Engineer: The target is an ArsR family transcriptional regulator from Thermofilum sp.

Target sequence: MNAEEVLARKPWLLPFLYAILQGVEARAGPLSKALGVKRQVAKAALRELAKIGALEGYSLKRELAEWLERQSIAVKGRRALWRKGQTYVLAVARRNRVSIYTLPADLVDKVETLLKSCEEVSAADAASTLGCSPLAASRALQVLIVLGKVKRVGRLYRYA

Starting minibinder: QQKFYFYDDGVILIIESEKKISEEEVKKLANYLLGLDDPLSKDEAFSLFRKYGIDYTFEFKDQ

Structure prediction before any mutation:
Amino acid sequence: MNAEEVLARKPWLLPFLYAILQGVEARAGPLSKALGVKRQVAKAALRELAKIGALEGYSLKRELAEWLERQSIAVKGRRALWRKGQTYVLAVARRNRVSIYTLPADLVDKVETLLKSCEEVSAADAASTLGCSPLAASRALQVLIVLGKVKRVGRLYRYA
Amino acid sequence: QQKFYFYDDGVILIIESEKKISEEEVKKLANYLLGLDDPLSKDEAFSLFRKYGIDYTFEFKDQ
Repeated sequence: MNAEEVLARKPWLLPFLYAILQGVEARAGPLSKALGVKRQVAKAALRELAKIGALEGYSLKRELAEWLERQSIAVKGRRALWRKGQTYVLAVARRNRVSIYTLPADLVDKVETLLKSCEEVSAADAASTLGCSPLAASRALQVLIVLGKVKRVGRLYRYA
Repeated sequence: QQKFYFYDDGVILIIESEKKISEEEVKKLANYLLGLDDPLSKDEAFSLFRKYGIDYTFEFKDQ
């Protein structure tokens, strides 16, 4: 199994992989409860993990767990962040779906630099300053929150 | 901004693009993401993600 190839194609599995890595049993009930997803979403993730040979009992195979620990990955609840080269991949599990946001790493770096020089900014102000869409700026700020580098204070974001 | 829907075996793949993307390129991305017969390598797919500002969602049908 090539874990990097699997994740590049199916990053929607990331929240499930990290929940299991952190001790949640690889079973539909515990995963659905941990991530706030419907059982069918957790069952779909488990089927995919089984297909690729990722599981040993209710846990990840040791080799996969060790590989994941070496990756540039951060987790905050149902959000899992993976960096592949010049791209951040943010996977967000919701009740009936998993959404994947892909962002250039340099955009995230620019937003971080902006916050280091400006005490607080809104997503709209960051977007205006950097010449990107408000949505892209908001996603970059979410990446920085998951990384623990930024905190949200009301509608503003502050470098932590 | 563009939004595309693809269906495969009980899953809806929703691809959103910030910049205009051709129907041909987005179909290649959909095939890549669904694990279908693949004209794209992972490096090519991630290049397109960066180029067009791609977000996507896998939505699962209720039982």

Analyst: All the structures and effects here are computational predictions, judged at the binding interface, and none is measured.

Engineer: Is predicted binding preserved in the binder variant R50Y/E59R?

Analyst: No, it's greatly reduced. Y50 gives up a hydrogen bond to target T87 and lies against P104 instead. R59 loses the hydrogen bond to target N96 and brings a positive charge beside R97, where repulsion is plausible. We stay with the starting design.

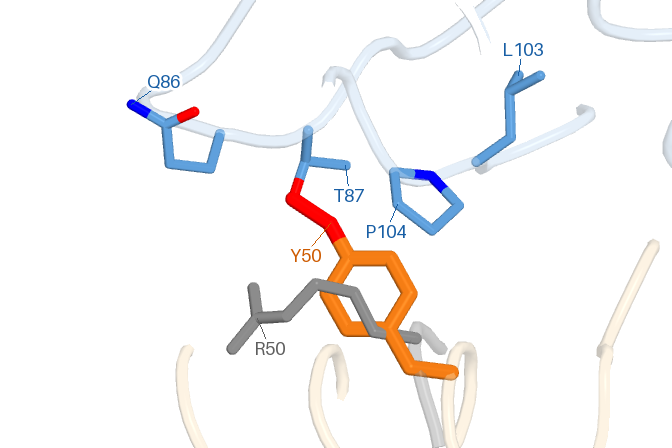
R50Y near target Q86, T87, L103 and P104, with the old side chain gray, the new one orange and target residues blue. Only one of the repeated predictions is pictured each time, with dashes for its possible hydrogen bonds; the discussion ignores those that don't recur across predictions.

Engineer: How would you describe the predicted impact of L40D/F49L?

Analyst: Negative, most likely. Binder position 40 hardly engages the target either way. F49 rests against target T102, which the smaller leucine only grazes, so lost packing may contribute. Binder D43 also loses its salt bridge to target K84.

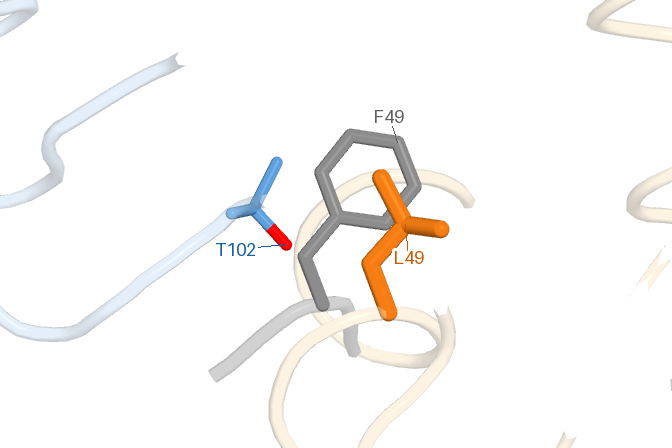
F49L beside target T102.

Engineer: Is E18S/Y32R a predicted help, a hindrance, or neither?

Analyst: A large hindrance. E18 hydrogen-bonds to target S133, while Y32 lies against target A8 and R9 and hydrogen-bonds to both. Neither replacement holds a lasting contact. An arginine may be unwelcome near R9, but the two losses can't be separated.

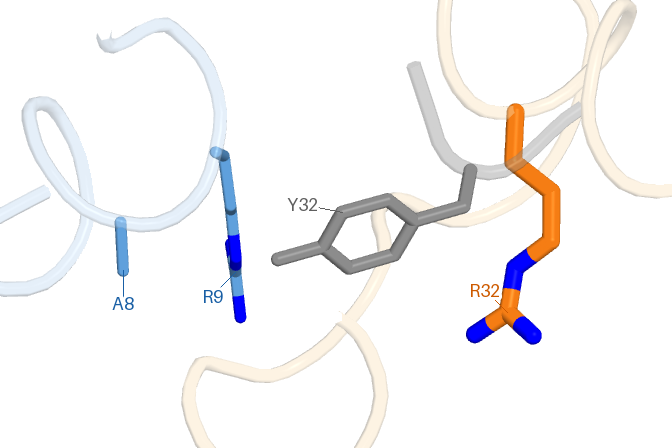
Y32R with target A8 and R9.

Engineer: How would you characterise the impact of D38Y/F46S on the modelled bound state?

Analyst: It is strongly destabilised. Y38 forfeits the salt bridge to target R9. F46 nestles among target A8, K84, T87 and V89, and serine, presumably too small and polar for that site, keeps none of those contacts.

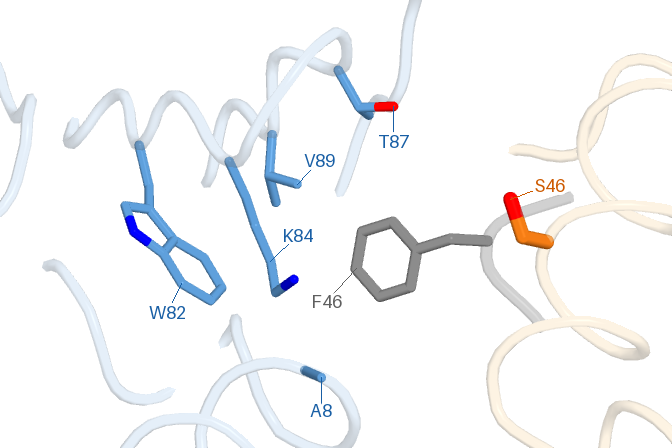
F46S with target A8, W82, K84, T87 and V89.

Engineer: Report the expected binding outcome of F58W/F60E relative to the running best.

Analyst: Likely much impaired. W58 keeps its contact with target W12 and its backbone pairing with V98, and reaches A44. E60, however, loses the ring's packing against target W12, V41 and A44, along with the backbone pairing to N96. A charge on that hydrophobic patch is the likelier culprit.

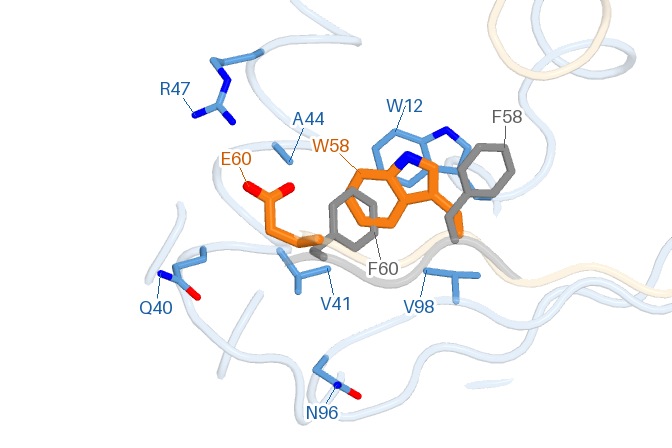
F58W/F60E near target W12, Q40, V41, A44, N96 and V98.

Engineer: Does F58H/E59V preserve predicted binding?

Analyst: It's preserved and improved, so this becomes the running best. H58 contacts target W12 and V98 just as phenylalanine does. V59 stays against target R97 but drops the hydrogen bond to N96. The contacts don't explain the gain, though valine's preference for strands might help.

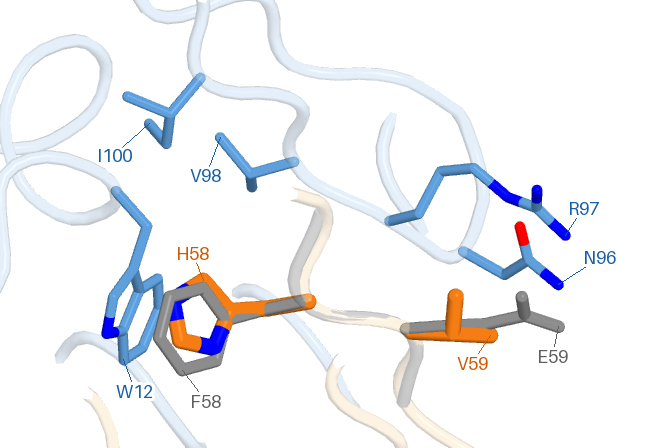
F58H/E59V with target W12, N96, R97, V98 and I100.

Engineer: What impact on binding is expected from D43W/R50W?

Analyst: Strongly negative, most likely. W43 gives up the salt bridge to target K84. W50 reaches target T87 and P104, but binder F46 loses contact with target A8 and K84. A bulky ring at 50 may disturb how this helix sits.

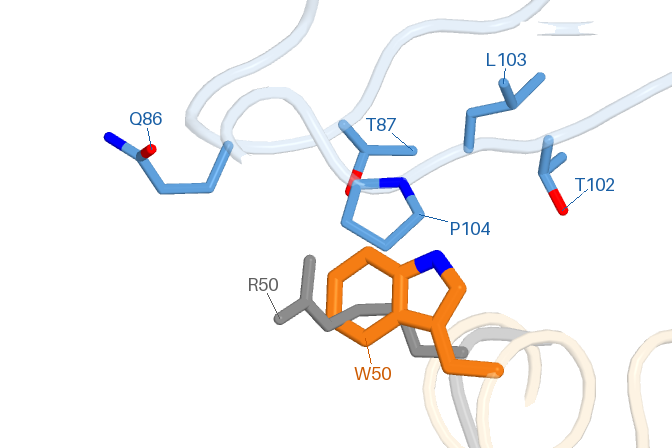
R50W near target Q86, T87, T102, L103 and P104.

Engineer: What's your verdict on F49D/D55N for predicted binding?

Analyst: A serious hindrance. D49 still meets target T102, but with a charge in place of a hydrophobic ring. N55 stays against target Y101 while losing the salt bridge to R139 and the hydrogen bond to T102's backbone. Either mutation could be responsible.

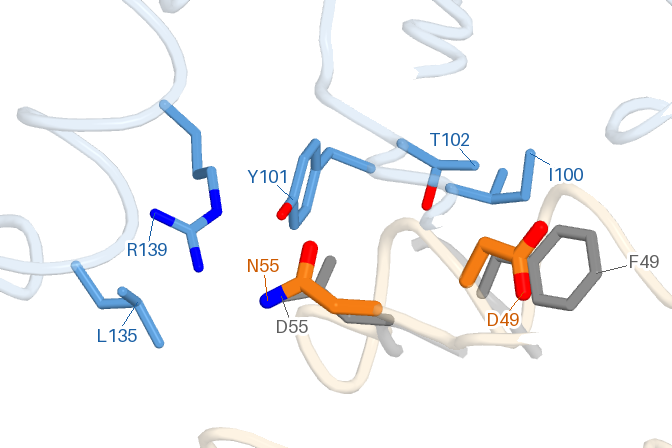
F49D/D55N with target I100, Y101, T102, L135 and R139.

Engineer: How does L36M/D55E affect the modelled bound state?

Analyst: Its stability is essentially unaltered, and the running best stands. M36 loses only a glancing contact with target R9. E55 drops the hydrogen bond to target T102 but keeps the Y101 contact and the R139 salt bridge, so a longer acid seems tolerated.

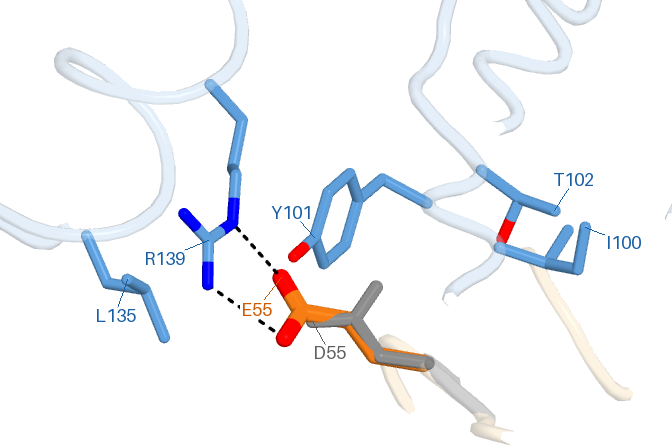
D55E with target Y101, T102 and R139.

Engineer: Report the expected outcome of N31E/V59L.

Analyst: Likely severely impaired. In the running best, N31 only brushes target R9 and V59 lies against target R97. The variant can't be placed reliably on the target, so there are no trustworthy new contacts to explain the drop.

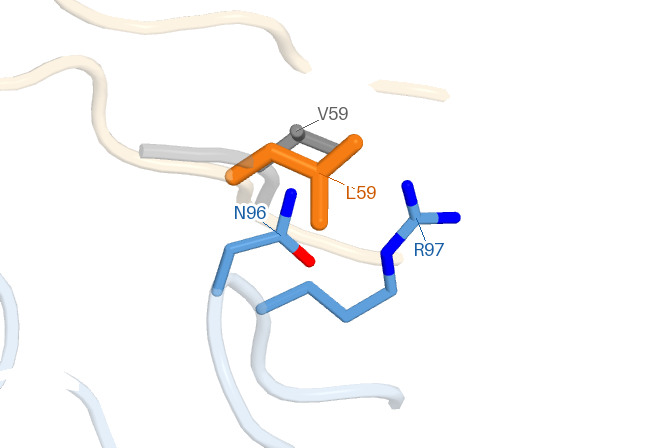
V59L near target N96 and R97, with the variant overlaid on the earlier design's pose.

Engineer: Is predicted binding preserved with L33Q/G35E?

Analyst: No, it's sharply reduced, and the binder shifts position. Both original residues just skim target R9; afterwards Q33 holds no contact and E35 skims target Y101. Losing a hydrophobic helix residue or a flexible loop glycine might alter the binder's own shape.

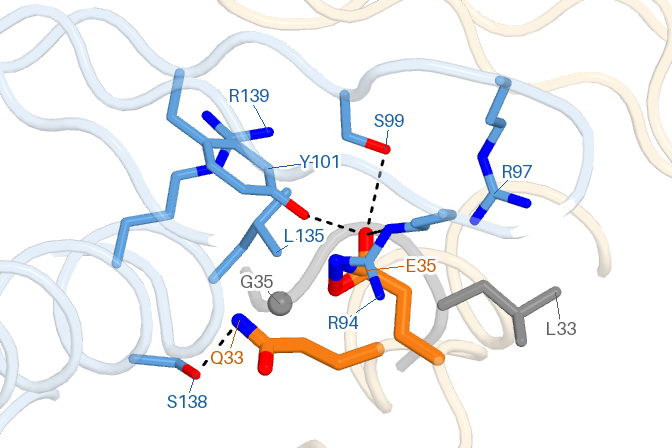
L33Q/G35E near target R97, S99, Y101 and R139, with the old binder overlaid on the new pose.

Engineer: How would you describe the predicted impact of R50L/H58Y?

Analyst: Positive, most likely, and both mutations carry forward. R50 makes only marginal contact with target Q86 and T87 in the previous best, whereas L50 settles against T102, L103 and P104. Y58 retains the contacts with target W12 and V98. Leucine's fit on that largely nonpolar surface is a plausible cause, though it isn't isolated.

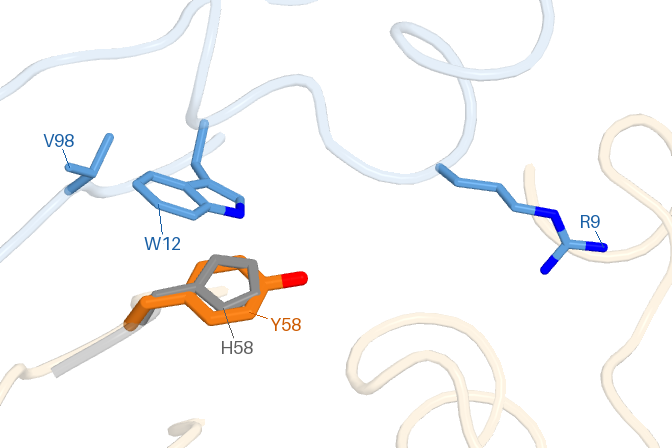
H58Y with target R9, W12 and V98.

Engineer: Would P39I/F60V be expected to help, hinder, or neither?

Analyst: To hinder. Binder position 39 has no lasting target contact either way. V60 keeps the backbone pairing with target N96 and touches Q40, V41 and A44, but loses W12 and the hydrogen bond to Q40. It may be too short to cover the patch.

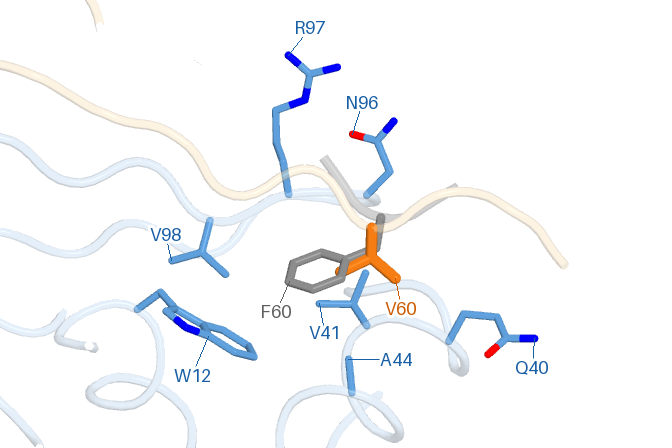
F60V with target W12, Q40, V41, A44 and N96.

Engineer: How would you characterise the modelled bound state with L50P/Y56F?

Analyst: About as stable as before, so neither mutation is kept. P50 loses most of leucine's packing, just grazing target P104. F56 keeps its contact and backbone pairing with target I100 and adds P11. The changes may offset each other, or leucine's packing may be dispensable.

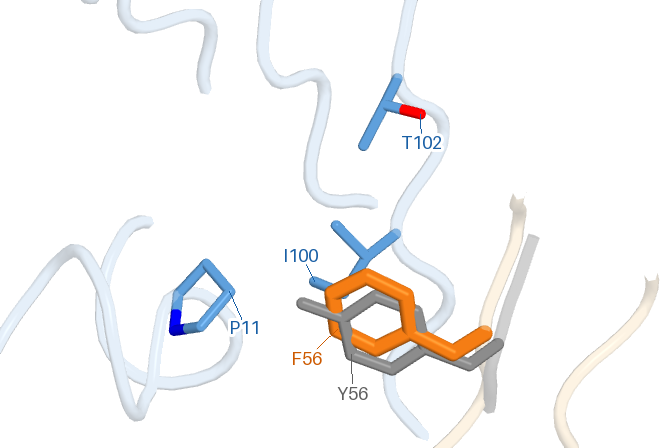
Y56F with target P11, I100 and T102.

Engineer: Report the expected outcome of K42E/F60M.

Analyst: Likely impaired. E42 trades a salt bridge with target E5 for one with K84, and the nearby like charge is now E4 instead of K84. M60 still touches target W12 and V41 but loses A44 and the Q40 hydrogen bond, again suggesting that phenylalanine covers this patch better.

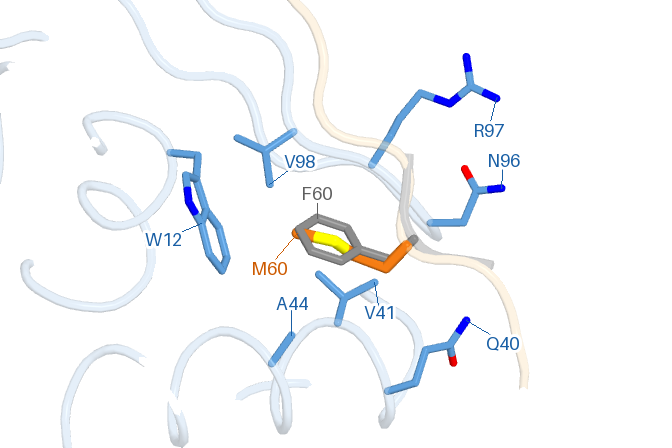
F60M with target W12, Q40, V41, A44 and N96.

Engineer: Is predicted binding preserved in Y7E/K42I?

Analyst: Preserved and improved, making it the running best. Binder position 7 has no persistent target contact before or after. I42 gives up the salt bridge to target E5, but escapes the like charge of K84 and fits against E5, A8 and R9. With both acids and bases nearby, a neutral side chain may suit best, although E7 could contribute indirectly.

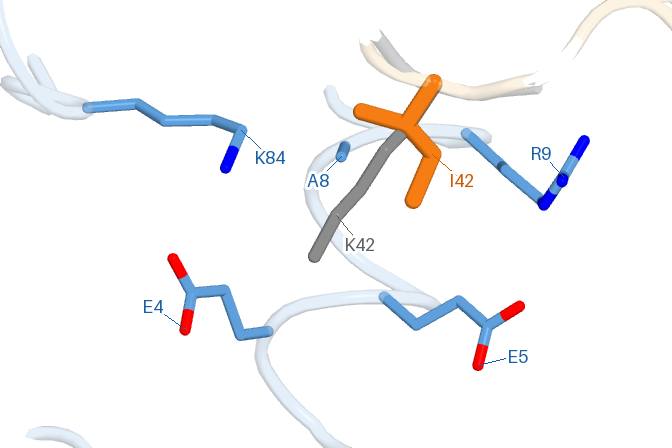
K42I among target E4, E5, A8, R9 and K84.

Engineer: And the predicted impact of D55A/Y58F?

Analyst: Negligible, most likely, so the running best stays. A55 keeps its contact with target Y101 without the R139 salt bridge. F58 retains target W12 and V98 and adds I100. That salt bridge looks dispensable, at least here, which hints that F49D is the costlier half of F49D/D55N.

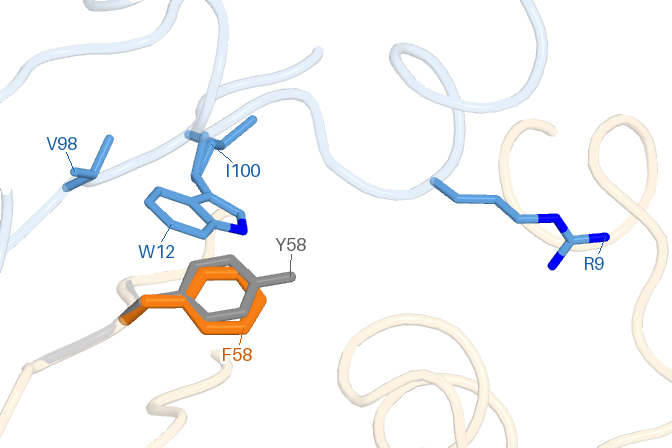
Y58F with target R9, W12, V98 and I100.

Engineer: Which design comes out best overall?

Analyst: The one carrying Y7E/K42I/R50L/F58Y/E59V relative to the start. Its interface is confidently modelled, and its predicted binding is far better.

Final sequence: QQKFYFEDDGVILIIESEKKISEEEVKKLANYLLGLDDPLSIDEAFSLFLKYGIDYTYVFKDQ

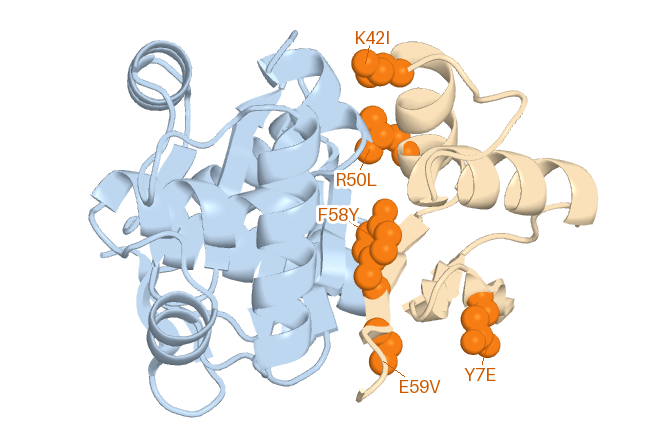
The whole final complex, with the target pale blue, the binder pale orange and side chains that differ from the start as orange spheres.

Engineer: What does this target want from a binder?

Analyst: The predictions favor an edge strand, binder residues 54 to 60, hydrogen-bonded along the target backbone from N96 to T102. On it, they favor phenylalanine at 60, covering target W12, V41 and A44, and an aromatic ring at 58, where histidine, tyrosine and phenylalanine all serve. Valine suits 59 beside target R97, tyrosine or phenylalanine suits 56 against I100, and 55 can do without its charge.

On the helices, they favor binder Y32 and a hydrophobic residue at 42 by target A8 and R9, F46 against K84, T87 and V89, F49 against T102, and leucine at 50 by L103 and P104.

The substitutions to avoid appear to be small or charged residues at binder 46, 49 and 60, bulky rings at 50, and arginine at 32 or 59, near the target's own arginines. Because the mutations come in pairs, each single-position preference remains an inference.